# Side-chain substitutions in a nanobody against a bacterial TIGR00725 family protein

Target, the TIGR00725 family protein: MSESSDINKKTSASSACPVAERSGASFAVKSLDSLKIIAVLGGRECDSETYQNAYKVGKEIASRGGILICGGRTGVMEAACKGAVEEGGLTIGILPGNDISNANPYVKIPVPTGIGIARNSIIVRTCSAAIAISGKYGTLSEIAYCFQVGKPVCSLGSWKIDGLKQVSTPEEAVEFAFNLAKYATKVQRNNENL

Starting nanobody: QLQLQESGPGLVKPSETLSLTCTVSGGPDSGSEVIEGWIRQPPGKGLEWIGHIESYEIPIYNPSLENRVTISVDTSKNQFSLKLSSVTAADTAVYYCARVDYTYSEDGDEEIEYRGQGTLVTVSS

A model of the two together, with the target as the first chain:
Amino acid sequence: MSESSDINKKTSASSACPVAERSGASFAVKSLDSLKIIAVLGGRECDSETYQNAYKVGKEIASRGGILICGGRTGVMEAACKGAVEEGGLTIGILPGNDISNANPYVKIPVPTGIGIARNSIIVRTCSAAIAISGKYGTLSEIAYCFQVGKPVCSLGSWKIDGLKQVSTPEEAVEFAFNLAKYATKVQRNNENL
Amino acid sequence: QLQLQESGPGLVKPSETLSLTCTVSGGPDSGSEVIEGWIRQPPGKGLEWIGHIESYEIPIYNPSLENRVTISVDTSKNQFSLKLSSVTAADTAVYYCARVDYTYSEDGDEEIEYRGQGTLVTVSS
Repeated sequence: MSESSDINKKTSASSACPVAERSGASFAVKSLDSLKIIAVLGGRECDSETYQNAYKVGKEIASRGGILICGGRTGVMEAACKGAVEEGGLTIGILPGNDISNANPYVKIPVPTGIGIARNSIIVRTCSAAIAISGKYGTLSEIAYCFQVGKPVCSLGSWKIDGLKQVSTPEEAVEFAFNLAKYATKVQRNNENL
Repeated sequence: QLQLQESGPGLVKPSETLSLTCTVSGGPDSGSEVIEGWIRQPPGKGLEWIGHIESYEIPIYNPSLENRVTISVDTSKNQFSLKLSSVTAADTAVYYCARVDYTYSEDGDEEIEYRGQGTLVTVSS
């Protein structure tokens, strides 16, 4: 059989497609249906247990071929980026300021915005699904954007609010995110999700 | 320093509207971005997010409350408010207003969180 990666085989046969369809679908990257961008939401400070959970989340995202997106700063964001990078994954940091100097060292693609906290909307609208890890009101703002846009989000030791899926482990968080990322990608393409 | 103070009735009858105001006094200049909102803690339970508002966005509410909640801002009075309609005994809680100021600069970022002292609102006939 072809030497195609197991990733191609793990793409649903019903949603994908023979090899010919894949070869004709997208130019620059894999199709949006196969591209999983997972947001990690969390604070700039965290204790060692939260750091380890965030690190494991980042590692698991990368091991499943996902792209990590976050606010690019310290704490939970840095731990998750570190885990992803050490597993060979790609990390995107959407930064609040005008330059990249405040990005944590594990952000591979730093994006300065100059729009401060409003950048949280960019993180949420770009991701396929989100994982909130601990955090305070800044993390709550990102969770609220997820609700407003209809983006799947779960909580790993974060806020307990109605409608927010609670998970107990990094592995559960990432499994939730990847399972719903397929659905969120379709909703995101419609451009009419309110 | 910036301070938040809740005000409003401590007793509300069932089926009526709970109404609270948070007055912001002191505080930073125009260089900060702001989130303002409400949380509550029912007796013997954890904190529950009610909703909040950012300067660029429509108010965002907890889905379990969104049919009954309105948050608004009066910048001329440095106030923001909460209205929760059709209350029941389950809405008895300590209500807190909260604010987060974000400052993003070349010297570094700051997130400063403020919370009011809280006000008990009891729903009882």

The target site combines hydrophobic and aromatic helix residues (I117, Y137, L140, A144, Y145, F147) with polar S141 and Q148 and the basic loop residues R44, R73 and K136. The nanobody meets it with all three CDR loops and part of its framework.

Numbering runs sequentially along each chain, without an antibody scheme, and residues belong to the nanobody unless marked as the target's. All structures and outcomes come from computational prediction, not from measurement. Each design is compared with the baseline, the best sequence so far.

## Design 1: I60T and D109R

I60T with D109R ranks worse than the starting nanobody. Originally, I60 in CDR2 rests against target Y145 and Q148, while D109 in CDR3 forms a salt bridge with target R73. The variant cannot be placed reliably, so its contacts are unknown. Reduced hydrophobic surface and repulsion between arginines are both plausible costs.

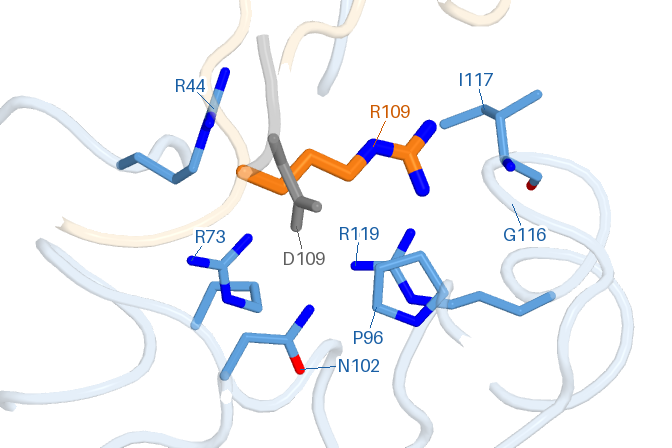
D109R near target R44 and R73, with the old side chain gray, the new one orange and target residues blue. Here and below, any dashes link polar atoms that lie close in one sampled model; the discussion ignores those that don't recur across predictions.

## Design 2: G108K and E113D

G108K with E113D is computed to be favorable, and both enter the baseline. In CDR3, the shorter D113 stays against target K136 and Y137 and adds a hydrogen bond to the latter's backbone. Position 108 has no consistent partner before or after. Elsewhere, Y104 loses target I117, and E106 is no longer near the like-charged target D99. The new bond and eased repulsion may both help.

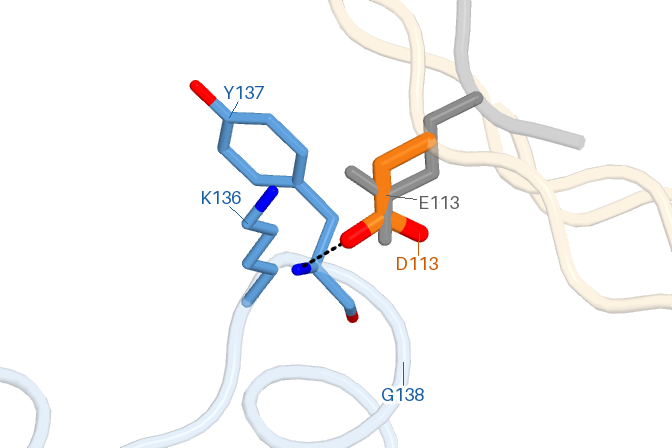
E113D beside target K136, Y137 and G138.

## Design 3: E33D, Y102F and T103I

Together, E33D, Y102F and T103I score above the baseline and are carried forward. D33 in CDR1 preserves the hydrogen bond to the backbone of target I117. In CDR3, F102 keeps tyrosine's contact with target I117 and adds target Y137 and G138, while position 103 remains without a stable contact. Removing the hydroxyl may let the ring settle more closely, though its contribution is not isolated.

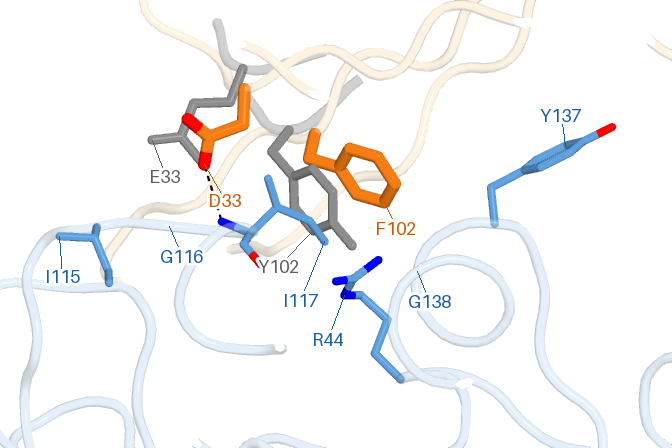
Y102F and E33D with target G116, I117, Y137 and G138.

## Design 4: F102L, E110G and E111D

The combination of F102L, E110G and E111D ranks far worse. The nanobody shifts, L102 retains only target I117, and G110 merely grazes target R44. E111 in CDR3 lies against target K136 and Y137 and hydrogen-bonds to the target backbone at Y137 and G138, whereas D111 keeps only the salt bridge to target R44. Both the ring and glutamate's reach may matter here.

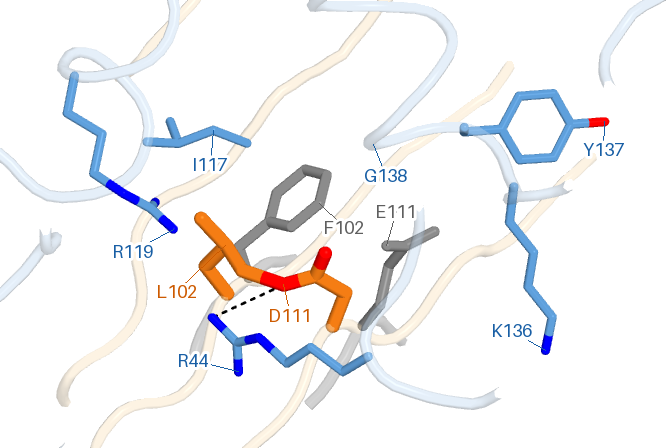
E111D and F102L among target R44, I117, K136, Y137 and G138.

## Design 5: Y104R and D113I

Y104R with D113I is computed to be unfavorable. The CDR3 ring of Y104 covers target P96, G116 and I117, but arginine only skims that region. I113 still contacts target Y137, while E111 loses its salt bridge to target R44. A flexible, charged side chain is probably a poor replacement for a flat ring against proline and glycine.

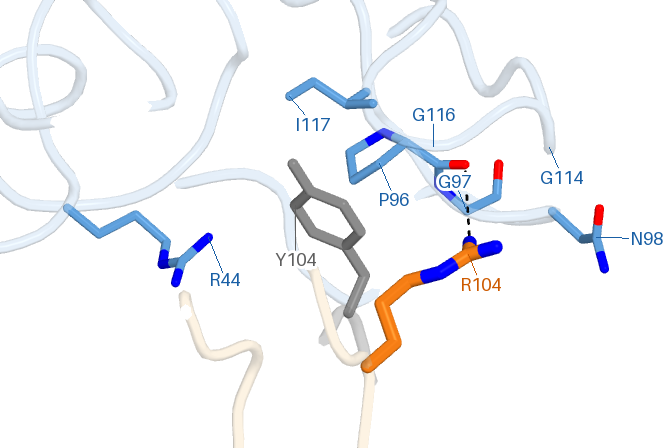
Y104R near target P96, G97, N98, G116 and I117.

## Design 6: D33T, F102V and Y104F

With D33T, F102V and Y104F, the design scores far below the baseline. T33 lacks aspartate's hydrogen bond to the backbone of target I117. V102 gives up target Y137 and G138, and F104 trades target I117 for target G97. The nanobody also repositions, and E54 loses its hydrogen bond to target S141, so the cost may be spread across the interface.

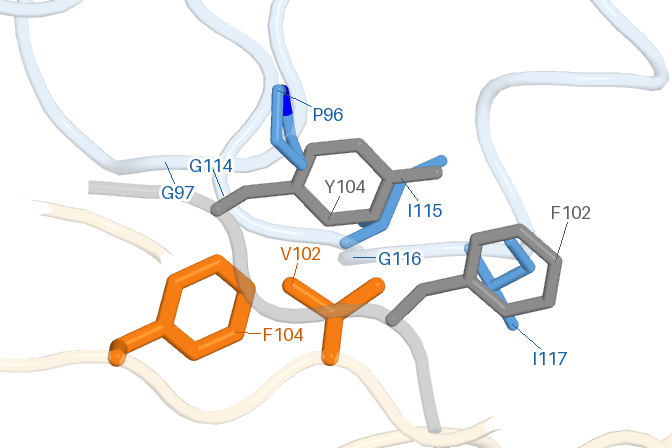
Y104F and F102V near target P96, G116 and I117, with the old binder superimposed on the new pose.

## Design 7: D33L, Y104Q and E111Y

D33L, Y104Q and E111Y together are computed to be strongly unfavorable. They remove two carboxylates that hydrogen-bond to the target backbone, along with the ring lying on target P96. These losses could explain the result, but the modelled placement is too uncertain to show what the new residues do.

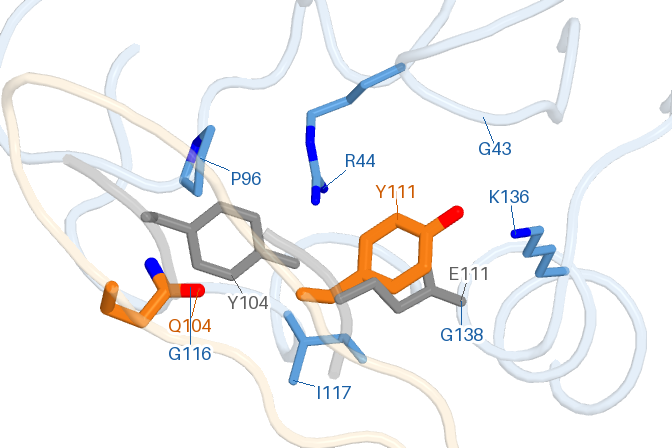
E111Y and Y104Q with target R44, P96, I117, K136 and G138.

## Design 8: E57R and I60V

E57R with I60V ranks about level with the baseline, and neither is kept. Position 57 in CDR2 only brushes the target with either charge. V60 retains target A144 and Q148 but no longer reaches target Y145. D109 and E111 also lose their salt bridges to target R44, which suggests that those bridges are dispensable.

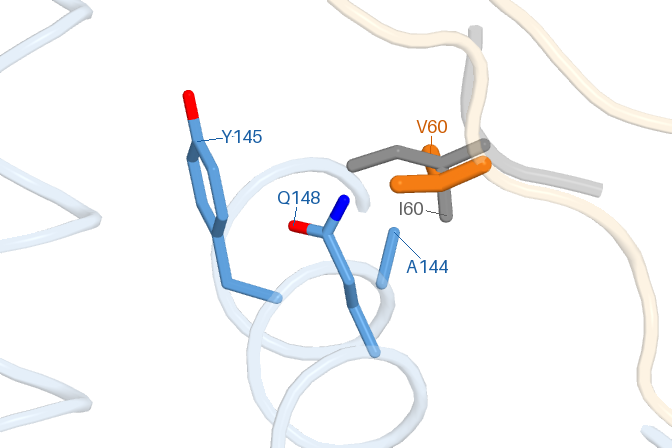
I60V facing target A144, Y145 and Q148.

## Design 9: V34I and V100A

V34I with V100A ranks better, giving a new baseline. Position 34 in CDR1 has no lasting target contact in either form. A100 in CDR3 touches target Y137 just as valine does, and A98 now joins it. A smaller side chain may give that ring room, although an indirect effect of I34 is also possible.

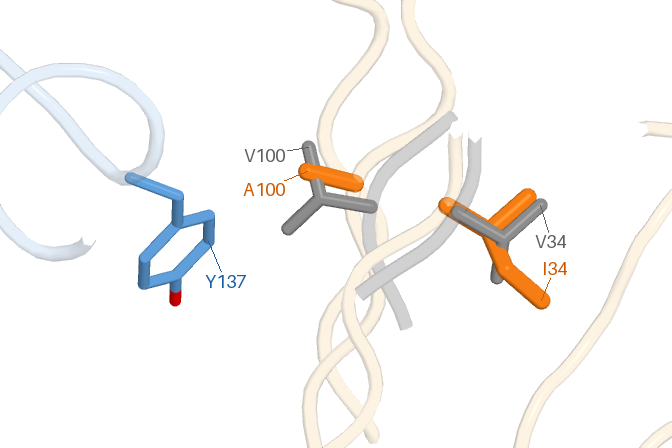
V100A and V34I with target Y137.

## Design 10: I60L

I60L alone scores above the baseline and is retained. Leucine contacts the same target residues as isoleucine: A144, Y145 and Q148. Elsewhere, F102 regains contact with target Y137, and D109 again leans on target R44. Moving the branch point one carbon outward probably improves the fit against the helix without changing volume.

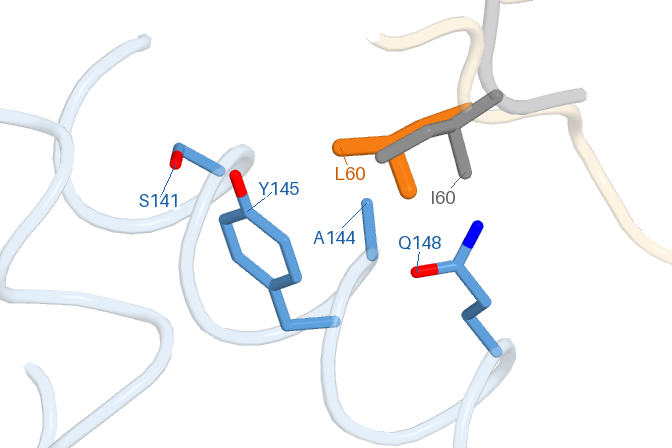
I60L alongside target S141, A144, Y145 and Q148.

## Design 11: P59T and L60I

P59T with L60I ranks far worse. Where P59 in CDR2 only grazes target Q148, T59 makes a backbone hydrogen bond to it, and position 60 keeps its partners. These contacts do not explain the drop. However, L60I undoes a favorable substitution, and removing proline may loosen CDR2, where H52 loses target L140 and E54 loses target I117.

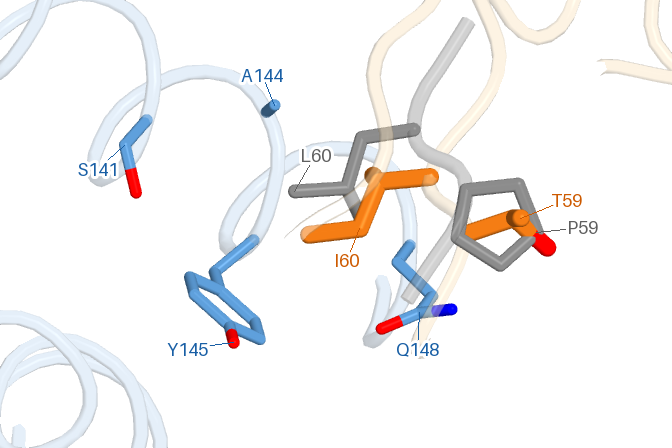
L60I and P59T near target A144, Y145 and Q148.

## Design 12: E54M and K108D

Pairing E54M with K108D is computed to be highly unfavorable. E54 in CDR2 hydrogen-bonds to target S141 and Y145. Methionine preserves its packing against target I117 and Y145 but makes neither bond. D108, replacing a lysine that hardly meets the target, gains a salt bridge to target R44 and a hydrogen bond to target T74. Those gains apparently cannot offset the losses.

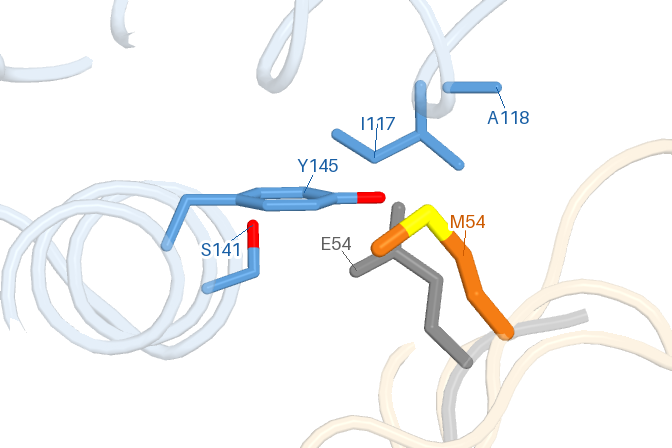
E54M among target I117, A118, S141 and Y145.

## Design 13: P59A and A100Y

P59A with A100Y scores below the baseline. Position 59 stays marginal to target Q148, and Y100 contacts target Y137 as alanine does. However, D113 loses target Y137, E111 loses target K136, and E54 loses target I117. The large ring may crowd its neighbors, or the missing proline may alter CDR2.

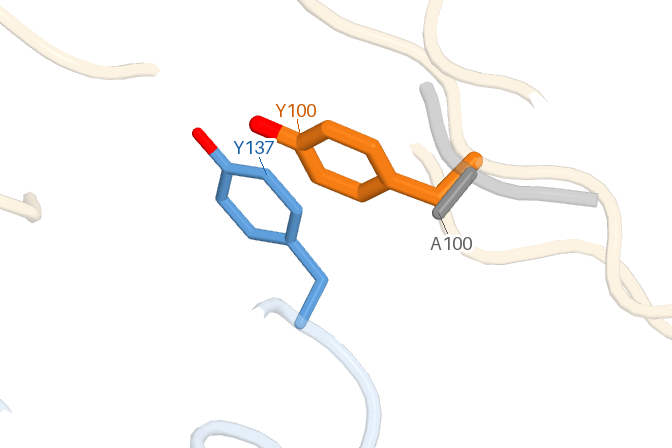
A100Y next to target Y137.

## Design 14: E54Y, L60I and E110K

The design carrying E54Y, L60I and E110K ranks far worse. Y54 hydrogen-bonds to the backbone of target A118 but forfeits glutamate's bonds to target S141 and Y145. I60 keeps leucine's partners, and position 110 loses a faint contact with target R44. The lost hydrogen bonds probably add to the cost of returning to isoleucine.

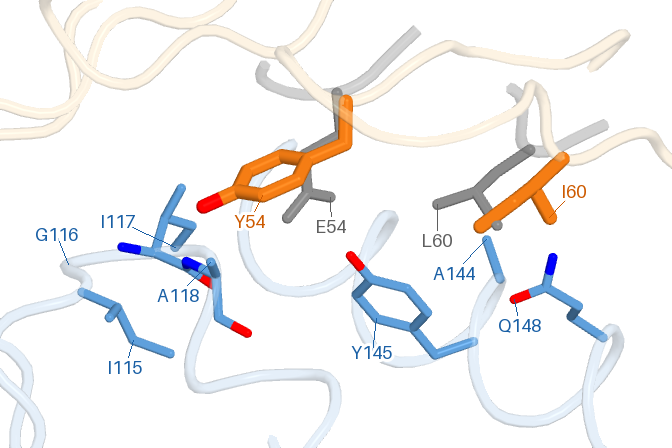
E54Y and L60I with target I117, A118, A144, Y145 and Q148.

## Design 15: E54L, A100F and K108W

E54L, A100F and K108W jointly score far below the baseline. L54 cannot make glutamate's hydrogen bonds and scarcely reaches the target, while position 108 remains peripheral. In a shifted complex, F100 spreads over target I117, Y137 and G138, and F102 moves from the latter two to target P96 and G116. Bulk at 100 may therefore displace a useful ring.

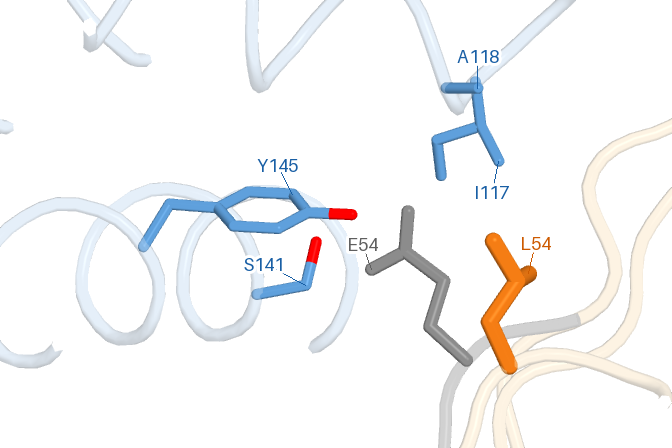
E54L near target I117, A118, S141 and Y145.

## Design 16: E54D

On its own, E54D is computed to be unfavorable. Aspartate keeps the charge but is one methylene shorter. It loses the hydrogen bonds to target S141 and Y145 and only brushes the latter. Charge alone is thus insufficient, and the carboxylate apparently has to reach the two hydroxyls.

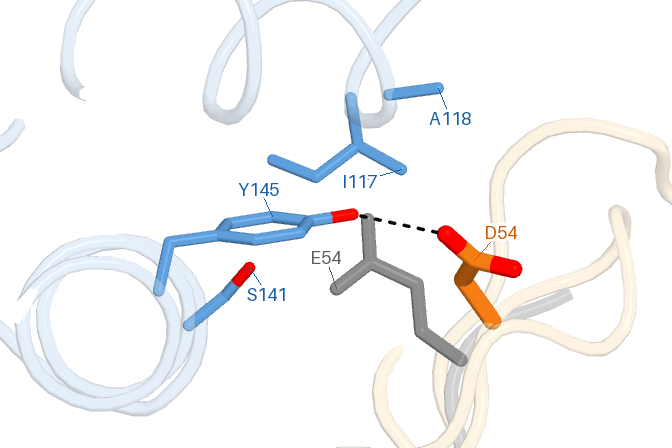
E54D opposite target I117, A118, S141 and Y145.

## What the predictions favor

The best sequence is design 10: QLQLQESGPGLVKPSETLSLTCTVSGGPDSGSDIIEGWIRQPPGKGLEWIGHIESYEIPLYNPSLENRVTISVDTSKNQFSLKLSSVTAADTAVYYCARADFIYSEDKDEEIDYRGQGTLVTVSS

It carries E33D, V34I, I60L, V100A, Y102F, T103I, G108K and E113D. It ranks far better than the start, and its interface is predicted with confidence.

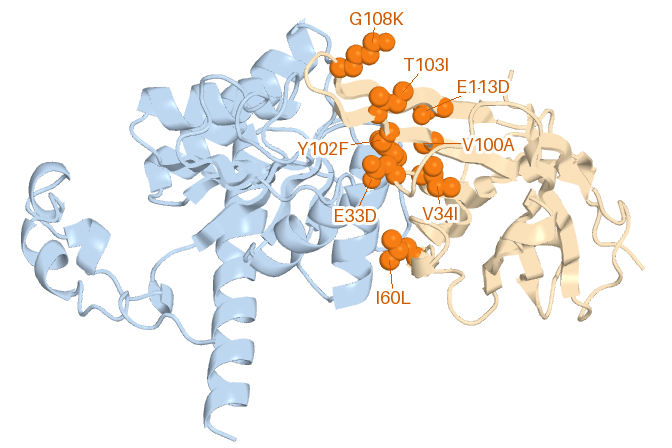
The whole final complex, with the target pale blue, the nanobody pale orange and side chains that differ from the start as orange spheres.

The predictions favor acidic side chains placed to accept hydrogen bonds. The clearest case is E54, which reaches target S141 and Y145. D33 and E111 bond to the target backbone at I117 and at Y137 and G138, respectively, though their substitutions are only tested in combination.

Around these, the favored pattern is leucine at 60 against the target helix, aromatic F102 and Y104 around target I117, and compact A100 and D113 beside target Y137. D109 pairs with target R73. Framework W49 and P63 cover the target's hydrophobic patch around F147, and I35 meets target I117, but these three are never varied.

The predictions argue against shortening E54 or removing its carboxylate. Combined substitutions also caution against losing the rings at 102 and 104, replacing P59 or E111, adding bulk at 100, or reversing the charge at 109.